The target is an ASCH domain-containing protein from Lachnospiraceae, possibly a single domain of a longer chain. Its site combines a helical patch bearing proline and tyrosines with neighbouring strands and loops, which an 88-residue minibinder faced mainly with two helices.

Target sequence: MGIGVNLDDLTDEISRQLSEQGKKDLLEEFRNPKKRIHLALCREPYIQYMISGSKTIESRITKKKCIPYGKVEKDDLVILKQTGGPVLAVFSVNKVYSYETRFFSLDKIRKTYQKQLCIHDDWWERKKDAGYATLLEIREIAALKPISLSLYKNRQSWIILREREKRI

Starting binder: SLSPEDEALEAKLDAEAAALFKEYTPIVKKFMVKHNKYESLVSKYQAGEKDKVSEEEIDEAYKEMMVYYKQAMPLMDKIEAIEYKRPN

Predicted structure:
């Protein structure tokens, strides 16, 4: 297991793997201090679906307004960690779609994005009371050799590991 | 840093999670196969190939997919619960 979540340690290992894979565009964006780096917990098979290209949009659909709603921008990086497991992938964001379901209903979101979201009917039923949706179109994704995060204690499904440098 | 007691607990929980993942991973792979079949049948039916795909075939594919979903989700819930027990 090693040490707890440390952006420098995790960032260094991801950078090494991206360089080894020849993922120059993704590596350049990963190094860009003007964009955020996010860590998202996912359950399989959805990480594998993203890696294979079957799932081209990752989402967070929630009852309340919460992270990542309003906190993701084009070219931000999202590190994907399996719940209770290792980091398995990283992707760059091509486009962000943000919805309040009172103005753009969950049924319309489903009709528009079902194929890209690659999720099943039971999932939609469980989200029927959602008020907010954040949808992230994937530009480029890299599969990573699994990276174990030791002493990781944050139970949130989404966190910002590196804030963008535009500080006031 | 962890005390010796916390290190022992962490090692015990790691072993428990690994055993659960060993059981979980092959079930998820079976779910993926059935999910792809189900989505293929639904897509053909919605495209108007109703003489080649029946509602009974779609219902059966869904049931097969959900067998594995219902096996996988309790295992992942247990894996997630382990995270709440970890020291510190």

All structures and binding outcomes here were computed, not measured. Each round edited the parent, the best design up to that point.

Round 1 combined F21E and Y38K in the binder's first helix. Phe21 lay against the target's Gln82, Gly84 and Gly85, while Tyr38 had no lasting contact. Introducing both gave far looser predicted binding, and the model could not place the variant reliably. A charge probably suited the flat, glycine-rich surface poorly, though neither edit was tested alone.

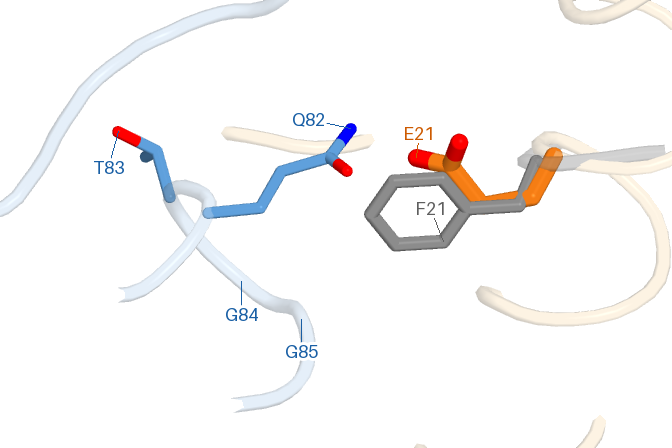
F21E overlaid on the parent's pose near target Gln82, Gly84 and Gly85, with the old side chain gray, the new one orange and target residues blue. Throughout, dashed lines are the polar contacts of just the one model drawn; the discussion ignores those that don't recur across predictions.

Round 2 made H35F, replacing a histidine that packed against and hydrogen-bonded to the target's Tyr49. In the modelled complex, the edit sharply reduced affinity. No dependable pose emerged. Phenylalanine cannot make that hydrogen bond, which this parent may have needed.

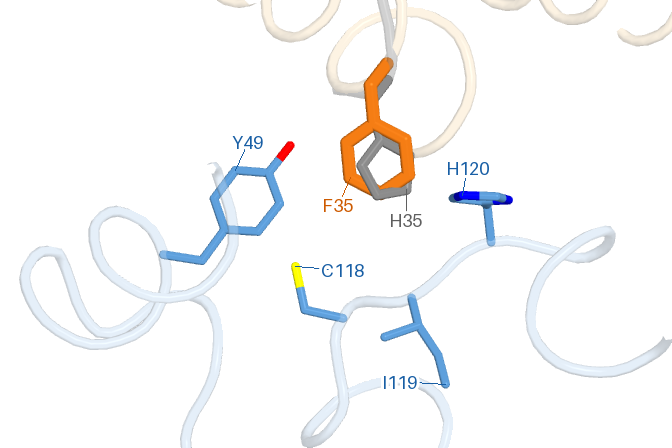
H35F overlaid on the parent's pose beside target Tyr49, Cys118 and His120.

Round 3 tried Y62F in the second helix, where Tyr62 rested on the target's Asp121. The variant seemed, in the prediction, to bind far less strongly than the parent. Its placement was uncertain, so the contacts could not explain why removing a hydroxyl cost so much.

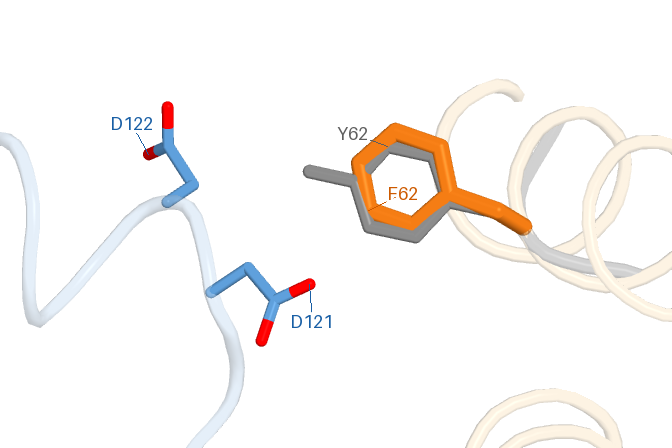
Y62F overlaid on the parent's pose beside target Asp121 and Asp122.

Round 4 introduced E39Y at a first-helix position with no persistent target contact. Modelled in complex, the variant was a weaker binder. Tyr39 only grazed the target's Lys115, which left the loss unexplained.

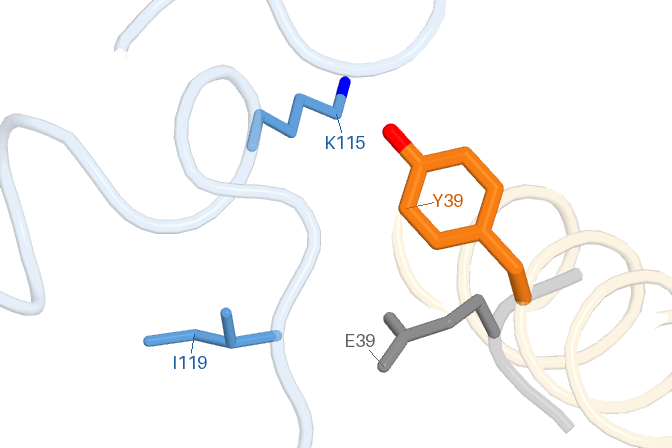
E39Y near target Lys115 and Ile119.

Round 5 paired E10V with F31W in the first helix. Glu10 made no regular contact, whereas Phe31 sat against the target's Pro45 and His120. According to the prediction, the pair made the binder much worse at holding the target, with no trustworthy pose. Tryptophan may have been too bulky, although E10V could have contributed.

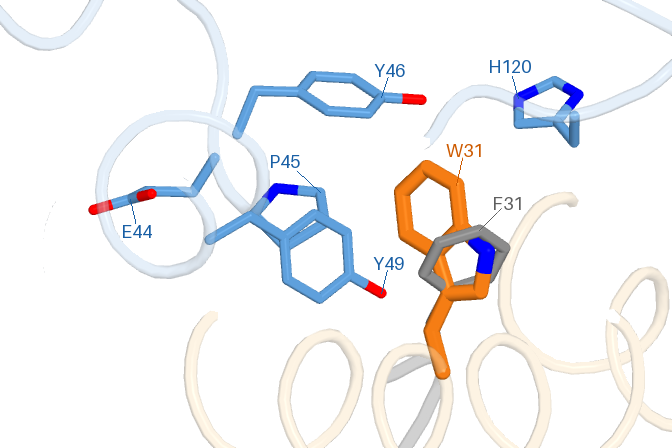
F31W among target Pro45, Tyr46, Tyr49 and His120.

Round 6 made F31H alone, replacing the same ring against the target's Pro45 and His120. With this edit, binding was expected to be better, and the variant became the parent. His31 packed against Pro45 and Tyr49 and hydrogen-bonded to Tyr49, while the binder's His35 gave up its own bond to that residue. The binder's Tyr69 also gained contact with Pro45 and a hydrogen bond to the target's Tyr46. A smaller, polar ring apparently let both helices settle around this patch.

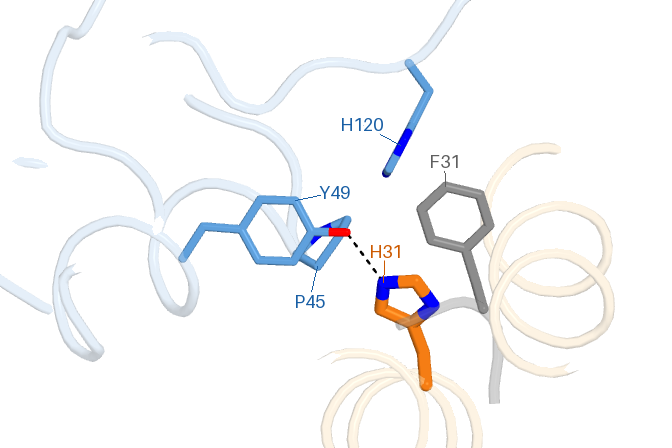
F31H beside target Pro45, Tyr49 and His120.

Round 7 tested Y69F in the second helix. Tyr69 touched the target's Pro45, Tyr46, His120 and Asp122, and hydrogen-bonded to Tyr46. Introducing the edit loosened predicted binding. Phe69 lay against Pro45 and Asp121 but lost Tyr46, suggesting that the hydroxyl had anchored the ring.

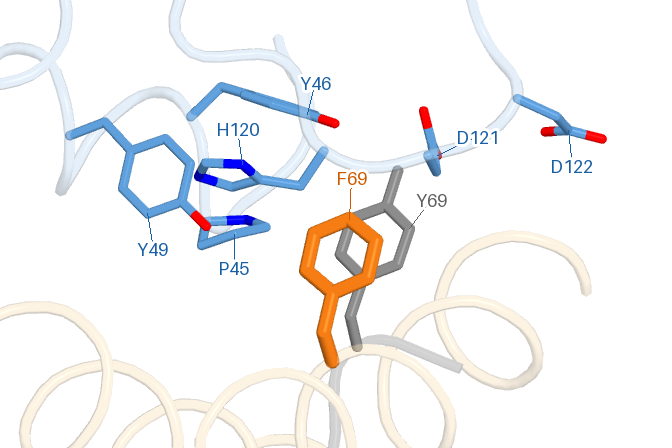
Y69F among target Pro45, Tyr46, His120, Asp121 and Asp122.

Round 8 made H35Y, where the histidine now simply packed against the target's Tyr49. For the modelled complex, the edit was about affinity-neutral, and the parent stayed. Tyr35 kept Tyr49, reached Cys118 and hydrogen-bonded to Ser54. The binder's His31 lost its packing against Tyr49, perhaps offsetting those gains.

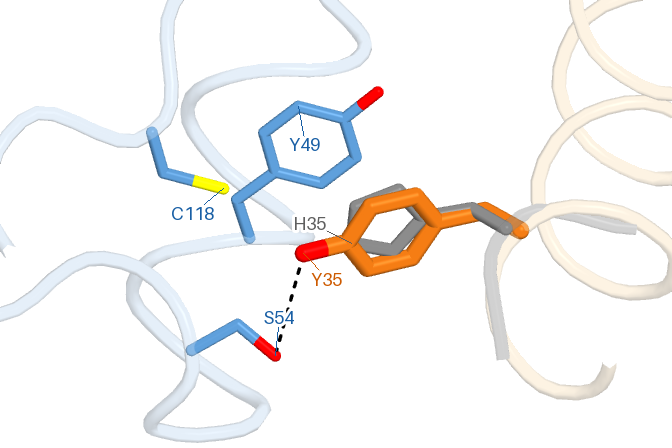
H35Y beside target Tyr49, Ser54 and Cys118.

Round 9 combined E39A and E80A. Glu39 brushed the target's Ser54 and Cys118, while Glu80, in the second helix, formed a salt bridge with Arg43 and touched Thr83. The variant seemed to bind about as strongly as the parent in the model, and was not kept. Both alanines made only faint contact. The binder's Asp77 may have been enough to pair with Arg43, and a new hydrogen bond from its Gln46 to the target's Lys115 may have compensated.

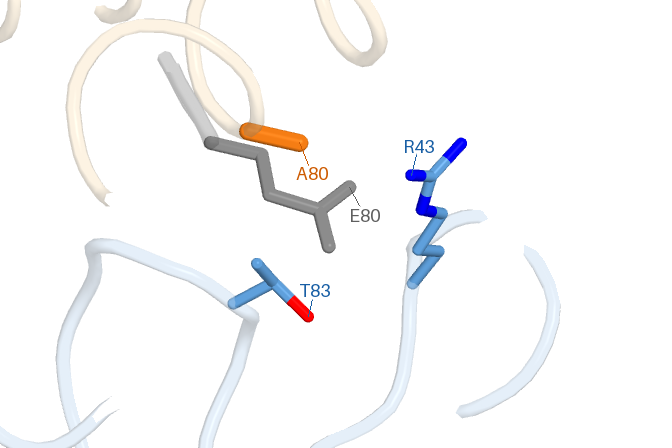
E80A beside target Arg43 and Thr83.

Round 10 tried D77Y, replacing the second-helix aspartate that formed a salt bridge with the target's Arg43. Modelled with the target, the variant appeared to be a weaker binder. Tyr77 leaned on Arg43 and hydrogen-bonded to Arg126, but the binder's Tyr84 and Asn88 lost hold of the target's Arg155. The new contacts probably could not repay these losses and the missing charge pair.

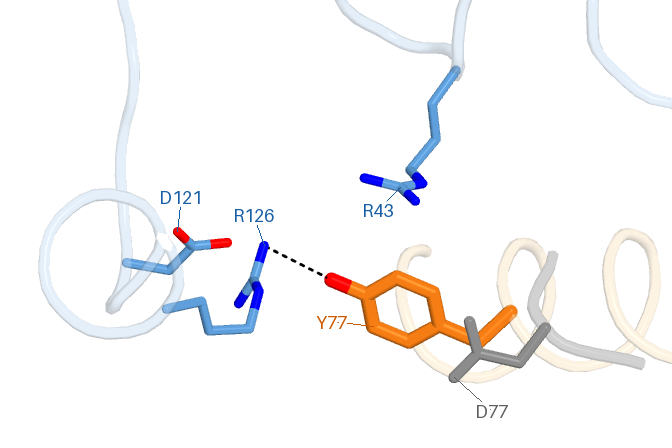
D77Y near target Arg43, Asp121 and Arg126.

Round 11 brought together M32L and Y84F. Met32, in the first helix, lay against the target's Gln48 and Tyr49, and Tyr84, late in the second, against Arg155. According to the prediction, the pair made the binder better at holding the target, and both were carried forward. Leu32 kept methionine's partners and added Pro45, while Phe84 stayed on Arg155. Branched leucine may have fitted the helical patch more snugly, but neither edit could be credited separately.

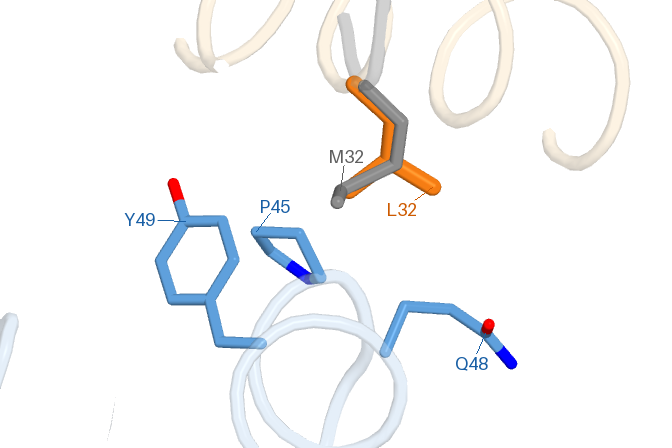
M32L beside target Pro45, Gln48 and Tyr49.

Round 12 made H35E, again replacing the ring against the target's Tyr49. With this edit, binding was expected to be far poorer. Glu35 still touched Tyr49, so the likely problem was chemical: a carboxylate is costly to shield from water and replaces ring packing poorly.

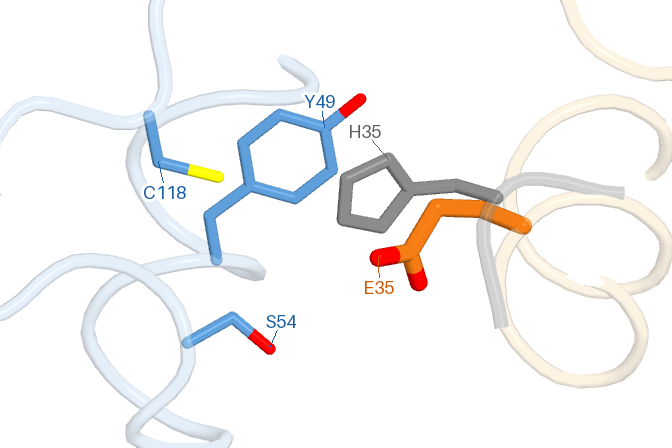
H35E near target Tyr49, Ser54 and Cys118.

Round 13 combined F21Y and Y69F. Phe21 covered the target's Gln82 and Gly84, while Tyr69 touched Pro45, Tyr46 and His120 and hydrogen-bonded to Tyr46. Introducing both gave much looser predicted binding. Tyr21 added hydrogen bonds to Gln82 and the Thr83 backbone, but Phe69 retained only Pro45. Given round 7, losing the Tyr46 bond probably explained part of the drop.

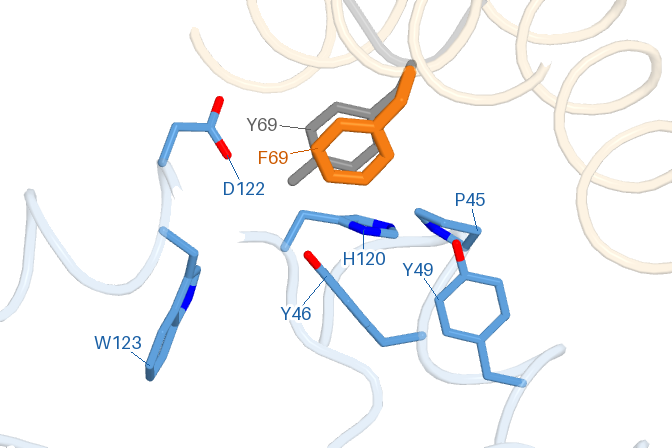
Y69F among target Pro45, Tyr46, Tyr49 and His120.

Round 14 paired H35F with E39Y. His35 packed against the target's Tyr49, and Glu39 now hydrogen-bonded to Ser54. In the modelled complex, the pair was roughly affinity-neutral and was not adopted. Phe35 spanned Tyr49, Ser54 and Cys118, and Tyr39 rested on Ser54. Each edit had lowered predicted binding in the starting design, so context seemed to matter. With His31 supplying the bond to Tyr49, position 35 may have needed only a ring.

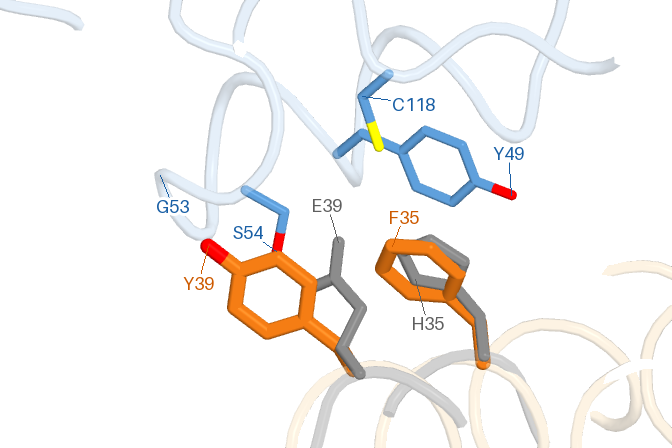
H35F and E39Y beside target Tyr49, Ser54 and Cys118.

Round 15 isolated F21Y, where phenylalanine lay over the target's Gln82 and Gly84. The variant seemed, by computation, to bind less strongly than the parent. Tyr21 again hydrogen-bonded to Gln82 and the Thr83 backbone, but the binder's Val28, Met76 and Phe84 lost contact with Glu44, Thr83 and Arg155, respectively. Accommodating the hydroxyl probably shifted the binder at the expense of packing elsewhere.

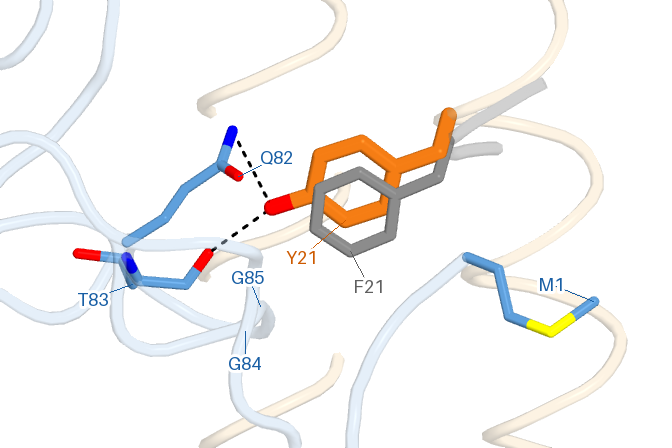
F21Y near target Gln82, Thr83, Gly84 and Gly85.

Round 16 combined V28L and E39Y in the first helix. Val28 sat against the target's Glu44 and Pro45, and Glu39 hydrogen-bonded to Ser54. Modelled in complex, the variant was seemingly no different as a binder, so the parent stood. Leu28 kept valine's partners, and Tyr39 traded the hydrogen bond for packing. The binder's Met76 gained Gln82 while its Tyr69 lost packing against Tyr46, plausibly an even exchange.

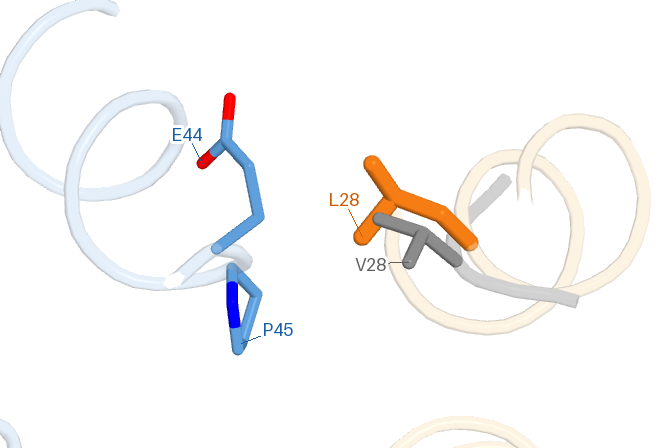
V28L beside target Glu44 and Pro45.

The best design came from round 11 and carried F31H, M32L and Y84F. It was predicted to bind far better than the start, with a confidently modelled interface.

Final binder: SLSPEDEALEAKLDAEAAALFKEYTPIVKKHLVKHNKYESLVSKYQAGEKDKVSEEEIDEAYKEMMVYYKQAMPLMDKIEAIEFKRPN

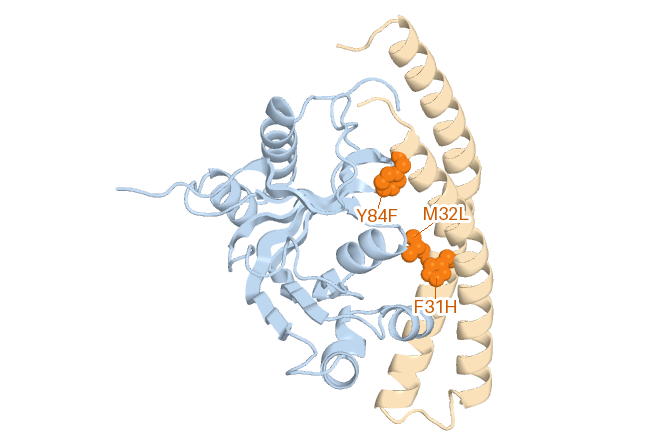
The whole final complex, with the target pale blue, the binder pale orange and side chains that differ from the start as orange spheres.

The predictions favor a binder built around the target's Pro45, Tyr46 and Tyr49. That means histidine at binder position 31 to bond with Tyr49, tyrosine at 69 to bond with Tyr46, and compact aliphatic side chains at 28 and 32 against Pro45, with Tyr24 bonding to the Glu44 backbone. Position 35 suits an uncharged ring, with tyrosine or phenylalanine tolerated in designs containing His31. Farther along, the models favor phenylalanine at 21 over the target's Gln82 and Gly84, aspartate at 77 opposite Arg43, and an aromatic ring at 84 against Arg155. Positions 39 and 80 look more forgiving in the improved designs.

The models argue against glutamate at 35, tyrosine at 21 or 77, and removing the hydroxyl at 69. Y62F also warrants caution, as do F21E and F31W, which were tested only alongside other edits. New hydrogen bonds did not improve predicted binding when they displaced good contacts elsewhere.